Engineer: How does a binder hold a surface where aromatic rings lie among acidic side chains and polar loops? It has to cover the rings while giving the neighboring charges and amides suitable partners. That is the problem posed by this site on a DUF302 domain-containing protein from Pseudomonadota.

The target sequence is: MMRLPRRSEGLYLVLCLLLWSAGARASEPPAGDGVRMVPLHATLLQASTTKPFEDVREEIEFAITERNFRITGRNTIGAALRKRGFPDFPDVEVIHFCNLQNAREVLLLDPGFVAQMPCRITLHEQNGRVIISAILLPEDNPDERVNAFARRLNRQLREIVDFALYGF

The starting design, an 81-residue minibinder, is: PKPEDLTPAERKENFEIREARVERLRQALRGLMIALDAEFGLTPEEKRKVNKEMMKIFRAVKAELNEILGLEDDDNPGPLK

Here is the predicted structure of the unmutated complex.
Amino acid sequence: MMRLPRRSEGLYLVLCLLLWSAGARASEPPAGDGVRMVPLHATLLQASTTKPFEDVREEIEFAITERNFRITGRNTIGAALRKRGFPDFPDVEVIHFCNLQNAREVLLLDPGFVAQMPCRITLHEQNGRVIISAILLPEDNPDERVNAFARRLNRQLREIVDFALYGF
Amino acid sequence: PKPEDLTPAERKENFEIREARVERLRQALRGLMIALDAEFGLTPEEKRKVNKEMMKIFRAVKAELNEILGLEDDDNPGPLK
């Protein structure tokens, strides 16, 4: 009796690859009214250090501006909560930054990218450490020019976090 | 020159000059940190203190380069060169 089950295994693998590729391809933008949920998969760049929080903040802000970003805002959540009657609340901060030249170039290629382009780094104290976090930009855009932008910015995010750990 | 006095081509050229010089400064500061640590055996706190002074130097030099070259801190020719 000849063994023929390997054709079904090959067909299954091809179908899984096709389904994986179709599932990985970005959907078209919404065409009409309404609210919908679009699942996202993101990578969190994260590090921790025993350095004082203020030193980490200063080093992060330096590394951001040294790379020609402008700091556009800060949310000093921990300090705000301490002022509102929670005096022992640990430090929590969000640092927003942008470069408008970079934003213009990528958003002309894909305006919807703005939704997945969180130009921010967060700092928080936990268990005697400072935790540094950033959500990486997605690198799975149909337009490879957008992916090249995302890879460059993700490299810069890693460099900013590395500077806060190691300095010069 | 003032930022508004530069043509786009002059601005790009001056940006490339600034970027090359701040990169050399970054490398020099890294080399100095390594040399100081090797010579004196810096503690983590001493390294943080030296690093803080190096950040001040870097900012001052970049500010002078911006003034000389007519640039803003956030000048950038773009991510897709």

Analyst: All structures and binding effects here are computed estimates that would need experimental confirmation. Each design is compared with the baseline, the best so far, which is initially the starting design.

Engineer: The first replacement is P79Y, at a binder loop proline with no steady target contact. Is this variant expected to keep, gain or lose binding?

Analyst: It is likely to keep it. Tyr79 rests against the target's Arg152, and binder Leu80 reaches target Glu105. These peripheral contacts seem to add little, and the baseline stays.

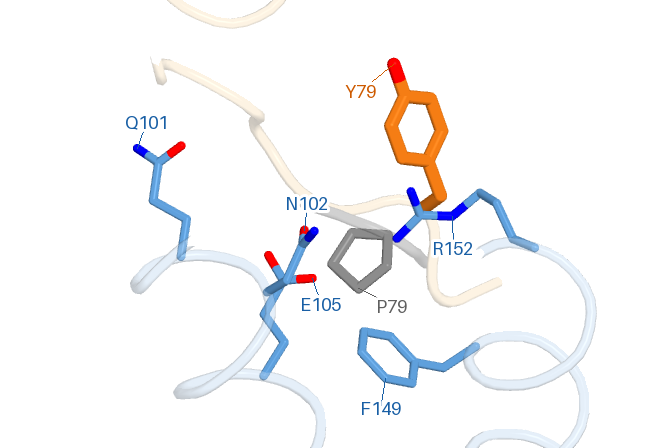
P79Y near target Glu105 and Arg152, with the old side chain gray, the new one orange and target residues blue. Only one of the repeated predictions is pictured each time, with dashes for its possible hydrogen bonds; only those that persist from model to model count as bonds in the text.

Engineer: In R18Y+R59V, the binder's Arg18, in helix 1, starts out hydrogen bonded to target Asn68. Its Arg59, in helix 2, lies against target Phe62 and bonds to Thr65. How does predicted affinity change?

Analyst: It falls. Tyr18 only grazes Asn68, and Val59 keeps just the Phe62 contact. Binder Glu19 and Lys62 also lose their bonds to Asn68, as does Asp74 to target Asn99. The thinner polar network probably matters, though neither replacement can be singled out.

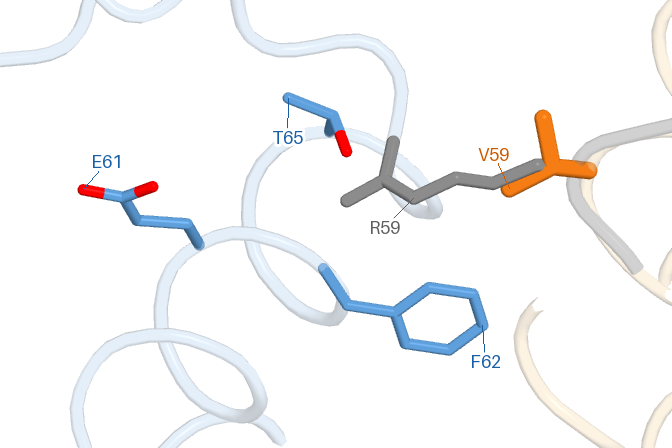
R59V beside target Glu61, Phe62 and Thr65.

Engineer: R18H changes only that arginine bonded to target Asn68. Will the target be bound less tightly?

Analyst: Yes, less tightly, by prediction. His18 still bonds to Asn68, but the binder shifts, losing the Glu19 and Asp74 bonds and the contact of its Arg48 with target Pro52. Arginine's reach may allow this bond without disturbing the others.

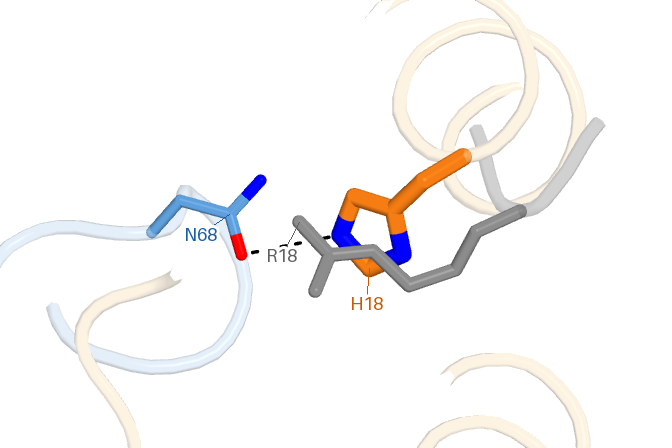
R18H beside target Asn68.

Engineer: Consider R48N+L80F. Binder Arg48, in helix 2, touches target Lys51 and Pro52 and forms a salt bridge with Asp55, while loop residue Leu80 has no stable partner. Is binding preserved?

Analyst: No, predicted binding is reduced. Asn48 touches only Lys51, and Phe80 finds no lasting partner. Binder Asn51 and Lys52 lose their links to target Glu59 and Glu58. Weaker pairing with the acidic patch plausibly outweighs new contacts at target Glu66 and Arg70, though the replacements are not separated.

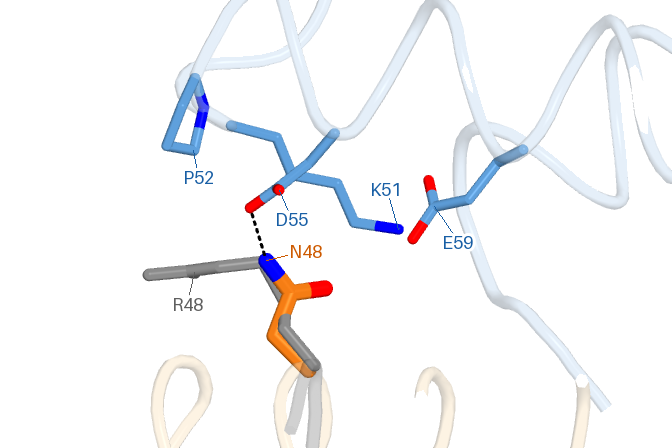
R48N among target Lys51, Pro52, Asp55 and Glu59.

Engineer: Binder Phe58, in helix 2, sits against target Phe62, Glu66 and Phe168. Should F58H keep, gain or lose binding?

Analyst: It is expected to keep it. His58 touches the same residues, so a smaller, more polar ring apparently serves at this partly polar spot. The baseline is unchanged.

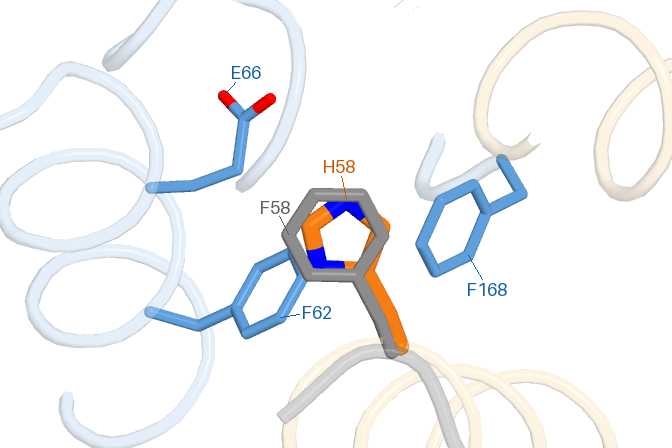
F58H among target Phe62, Glu66 and Phe168.

Engineer: N51H+K62T alters helix 2. Binder Asn51 touches target Gly167 and hydrogen bonds to Glu59 and the Phe168 backbone. Binder Lys62 bonds to target Asn68 and the Thr65 backbone. What happens to predicted affinity?

Analyst: It falls sharply. His51 keeps the asparagine's bonds and adds contact with target Phe163, but Thr62 has no steady partner. The binder shifts, and its Arg18 and Glu19 release Asn68. Threonine may be too short to secure that loop, though the bulkier histidine could also force the shift.

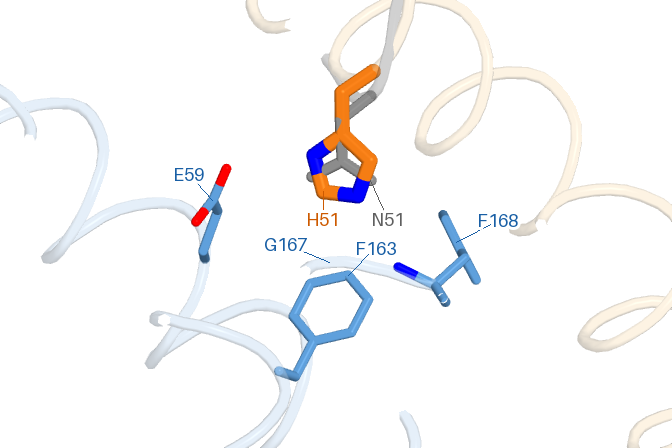
N51H among target Glu59, Phe163, Gly167 and Phe168.

Engineer: Binder Arg30, in helix 1, leans on target Phe168. Does R30W loosen the hold?

Analyst: Yes, the predicted hold is looser. Trp30 still meets Phe168, and the backbone of binder Asn76 gains a bond to target Gln101, so the contacts don't explain the loss.

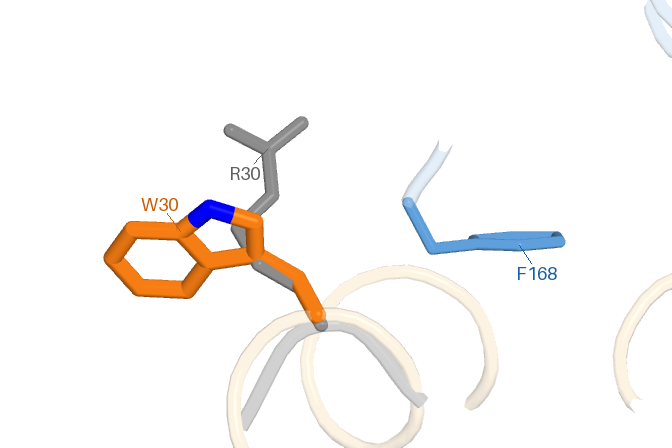
R30W beside target Phe168.

Engineer: Take R26Y+M55V. Binder Arg26, in helix 1, pairs with target Glu66 and touches Phe168. Binder Met55, in helix 2, spans target Glu58, Glu59, Phe62 and Phe163. Does binding survive intact?

Analyst: No, it is predicted to weaken. Tyr26 touches Phe163 and Phe168 but gives up the salt bridge. Val55 reaches only Phe62 and Phe163, and binder Lys52 loses its bridge to Glu58. Short, branched valine may underfill the space, but this design alone cannot apportion the loss.

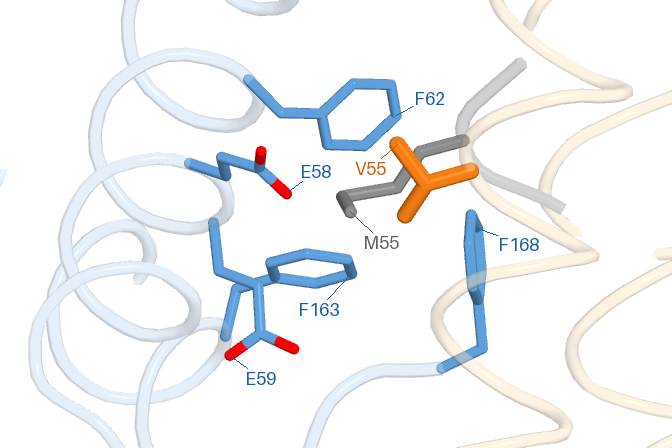
M55V among target Glu58, Glu59, Phe62, Phe163 and Phe168.

Engineer: F58L replaces the binder ring that meets target Phe62, Glu66 and Phe168. Is binding likely to be kept, gained or lost?

Analyst: Likely kept. Leu58 meets the same partners, suggesting that aromaticity is dispensable here. Binder Asn76 gains its backbone bond to target Gln101, while binder Asn51 loses touch with Gly167. The baseline stands.

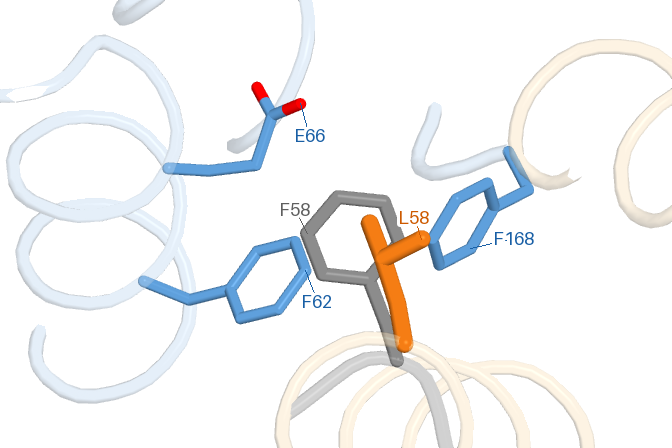
F58L among target Phe62, Glu66 and Phe168.

Engineer: N51D puts an acid in place of the binder amide that bonds to target Glu59 and the Phe168 backbone. Describe the change in predicted affinity.

Analyst: Predicted affinity drops. Asp51 keeps the backbone bond, but its negative charge now sits close to Glu59, and binder Arg26 slips off Phe168. Trading a hydrogen bond for repulsion is the likely cause, despite the similar shape.

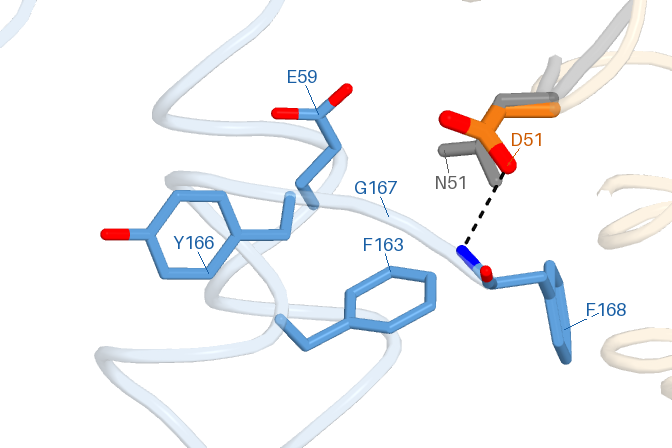
N51D near target Glu59, Phe163, Gly167 and Phe168.

Engineer: In M54W+N76G, binder Met54, in helix 2, starts against target Phe168, and loop residue Asn76 brushes target Asn99, Gln101 and Asn102. Will the target be held less tightly?

Analyst: Yes, less tightly in the prediction. Trp54 still contacts Phe168, while Gly76 only brushes Gln101. A bulky ring may fit poorly, or glycine may loosen the loop, but the contacts don't settle it.

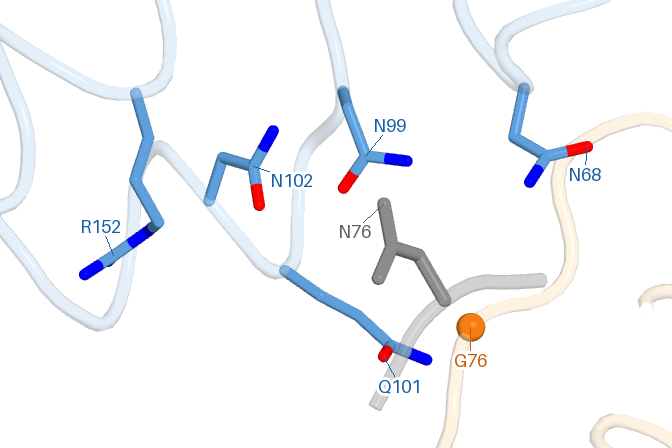
N76G near target Asn68, Asn99, Gln101 and Asn102.

Engineer: K52R+F58L changes the helix 2 lysine paired with target Glu58, along with the binder ring against target Phe62, Glu66 and Phe168. Is binding preserved?

Analyst: Yes, predicted binding is essentially preserved. Arg52 bridges to both Asp55 and Glu58, and Leu58 keeps the ring's partners. Since F58L alone also makes little difference, either positive side chain seems adequate at 52. Neither replacement is carried forward.

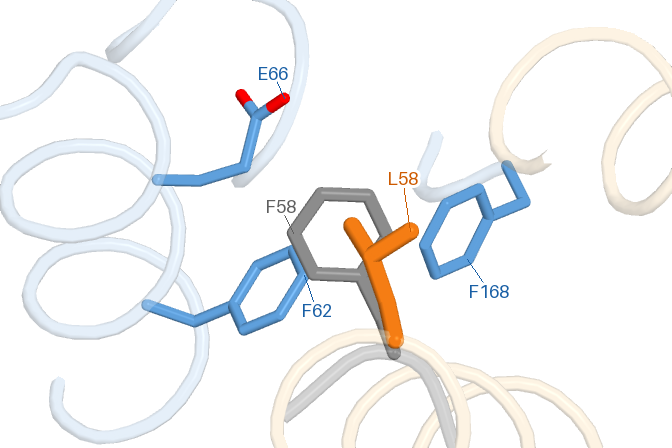
F58L beside target Phe62, Glu66 and Phe168.

Engineer: F15Y+R26Y lies in helix 1, where binder Phe15 skims target Asn68, and Arg26 pairs with target Glu66 and touches Phe168. Would you expect binding to be kept, gained or lost?

Analyst: Probably kept, with no change of baseline. Tyr15 still only skims Asn68, Tyr26 lies against target Phe163 and Phe168, and binder Asp74 loses its bond to Asn99. The Glu66 bridge looks dispensable, which points toward M55V as the costly part of R26Y+M55V, unless Tyr15 compensates here.

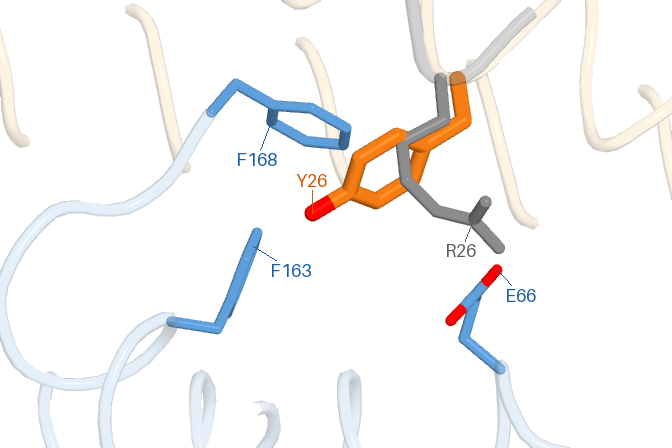
R26Y among target Glu66, Phe163 and Phe168.

Engineer: M54H replaces the binder methionine resting on target Phe168. What does predicted affinity do?

Analyst: It declines. His54 still touches Phe168, and binder Lys62 even gains a bond to the target's Glu66 backbone. A flexible, nonpolar chain may fit Phe168 better than a rigid ring, which would also agree with the Trp54 design.

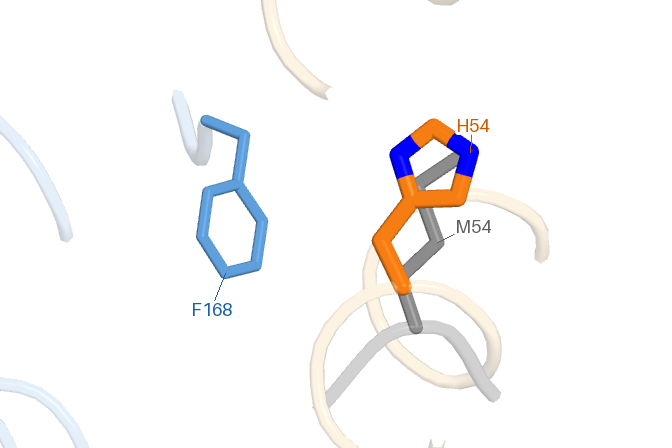
M54H beside target Phe168.

Engineer: F58H+N76D changes the binder ring against target Phe62, Glu66 and Phe168, and the loop asparagine that brushes target Asn99, Gln101 and Asn102. Will binding be less tight?

Analyst: No, it is modelled as about equally tight. His58 retains the ring's contacts, Asp76 settles against target Asn68, and binder Asn51 leaves Gly167. Both positions appear tolerant, and the baseline remains.

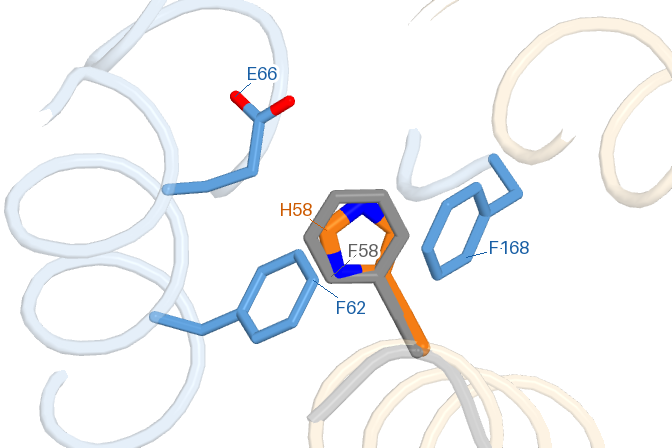
F58H beside target Phe62, Glu66 and Phe168.

Engineer: L29M+N76D combines that replacement of the lightly engaged asparagine with one at binder Leu29, which touches target Phe168 from helix 1. Is binding maintained?

Analyst: Yes, essentially, according to the prediction. Met29 keeps the Phe168 contact. Asp76 now forms a salt bridge with target Arg152 and a backbone bond to Gln101. Its changing partners suggest a mobile loop where a salt bridge earns little. The starting design is still the baseline.

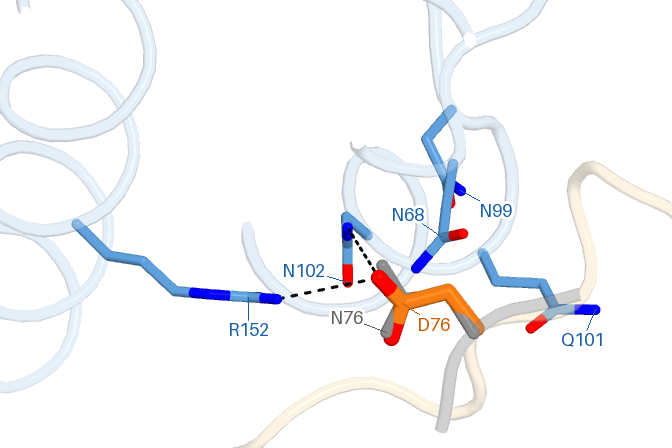
N76D near target Asn68, Gln101 and Arg152.

Engineer: In F58M+D75E, binder Phe58 begins against target Phe62, Glu66 and Phe168, and loop residue Asp75 hardly reaches target Asn68. Is the variant expected to keep, gain or lose binding?

Analyst: It is likely to gain binding, and becomes the baseline. Met58 keeps the same partners, while Glu75 lightly touches Asn68 and Gln101. Binder Asp74 meets target Arg70, Asn76 bonds through its backbone to Gln101, and Asn51 leaves Gly167. Methionine's flexibility or a better seated loop may help, but similar contacts appear in designs with no predicted gain, and neither replacement is isolated.

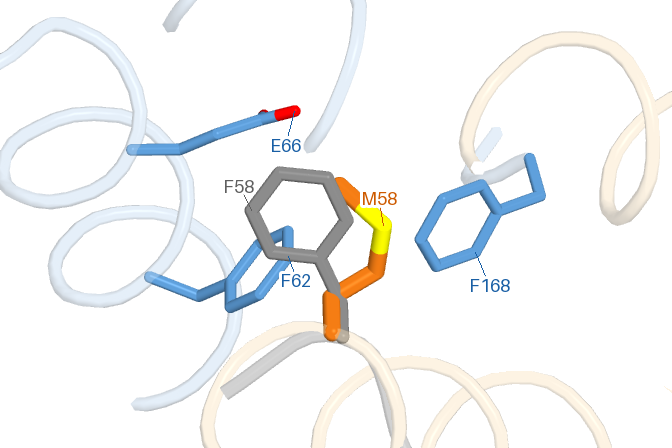
F58M among target Phe62, Glu66 and Phe168.

Engineer: On that baseline, V22K replaces a helix 1 valine that only just reaches target Glu66. Describe the change in predicted affinity.

Analyst: Predicted affinity rises, and the replacement is kept. Lys22 hydrogen bonds to target Asn68 and the Glu66 backbone. Binder Glu75 gains a bond to Gln101 and Asn76 meets Asn68, although binder Arg26 and Met58 lose hold of Glu66. Lysine probably succeeds by bringing a donor to acceptors that valine cannot satisfy.

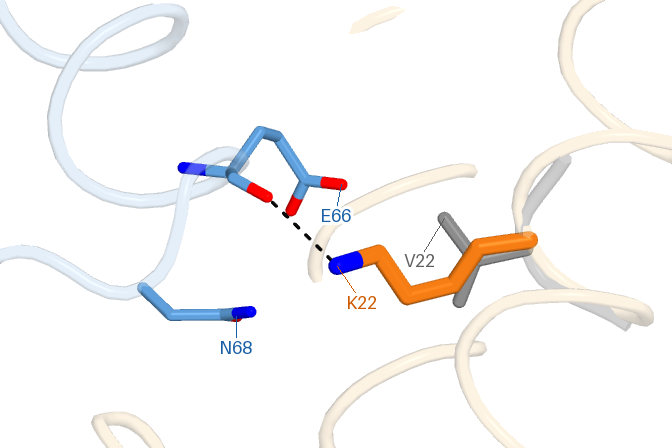
V22K beside target Glu66 and Asn68.

Engineer: Which design is best overall?

Analyst: The one carrying V22K+F58M+D75E, which has a confidently modelled interface and is predicted to bind far better than the start.

Its sequence is: PKPEDLTPAERKENFEIREARKERLRQALRGLMIALDAEFGLTPEEKRKVNKEMMKIMRAVKAELNEILGLEDDENPGPLK

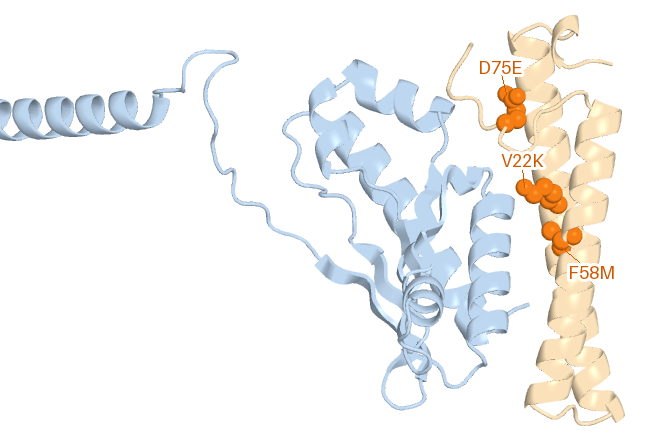
The final complex, with the target pale blue, the binder pale orange and side chains that differ from the start as orange spheres.

Engineer: So what does this target want from a binder?

Analyst: The predictions favor flexible, nonpolar cover for the target's Phe62, Phe163 and Phe168, supplied by binder Met54, Met55 and Met58 with Leu29 alongside. Position 58 also accepts phenylalanine, leucine or histidine. Around target Asn68 and the Thr65 and Glu66 backbone, they favor long hydrogen bond donors, namely binder Arg18, Lys22 and Lys62, supported by Glu19. The target's acidic Asp55, Glu58 and Glu59 suit positive side chains at binder 48 and 52 and a neutral amide at 51.

They argue against an acid at binder 51, histidine at 18 or 54, and tryptophan at 30. Shortening 48, 55, 59 or 62 also looks risky, though that evidence comes only from paired replacements. Extra contacts from binder loop positions 76 and 79 bring no clear predicted benefit by themselves.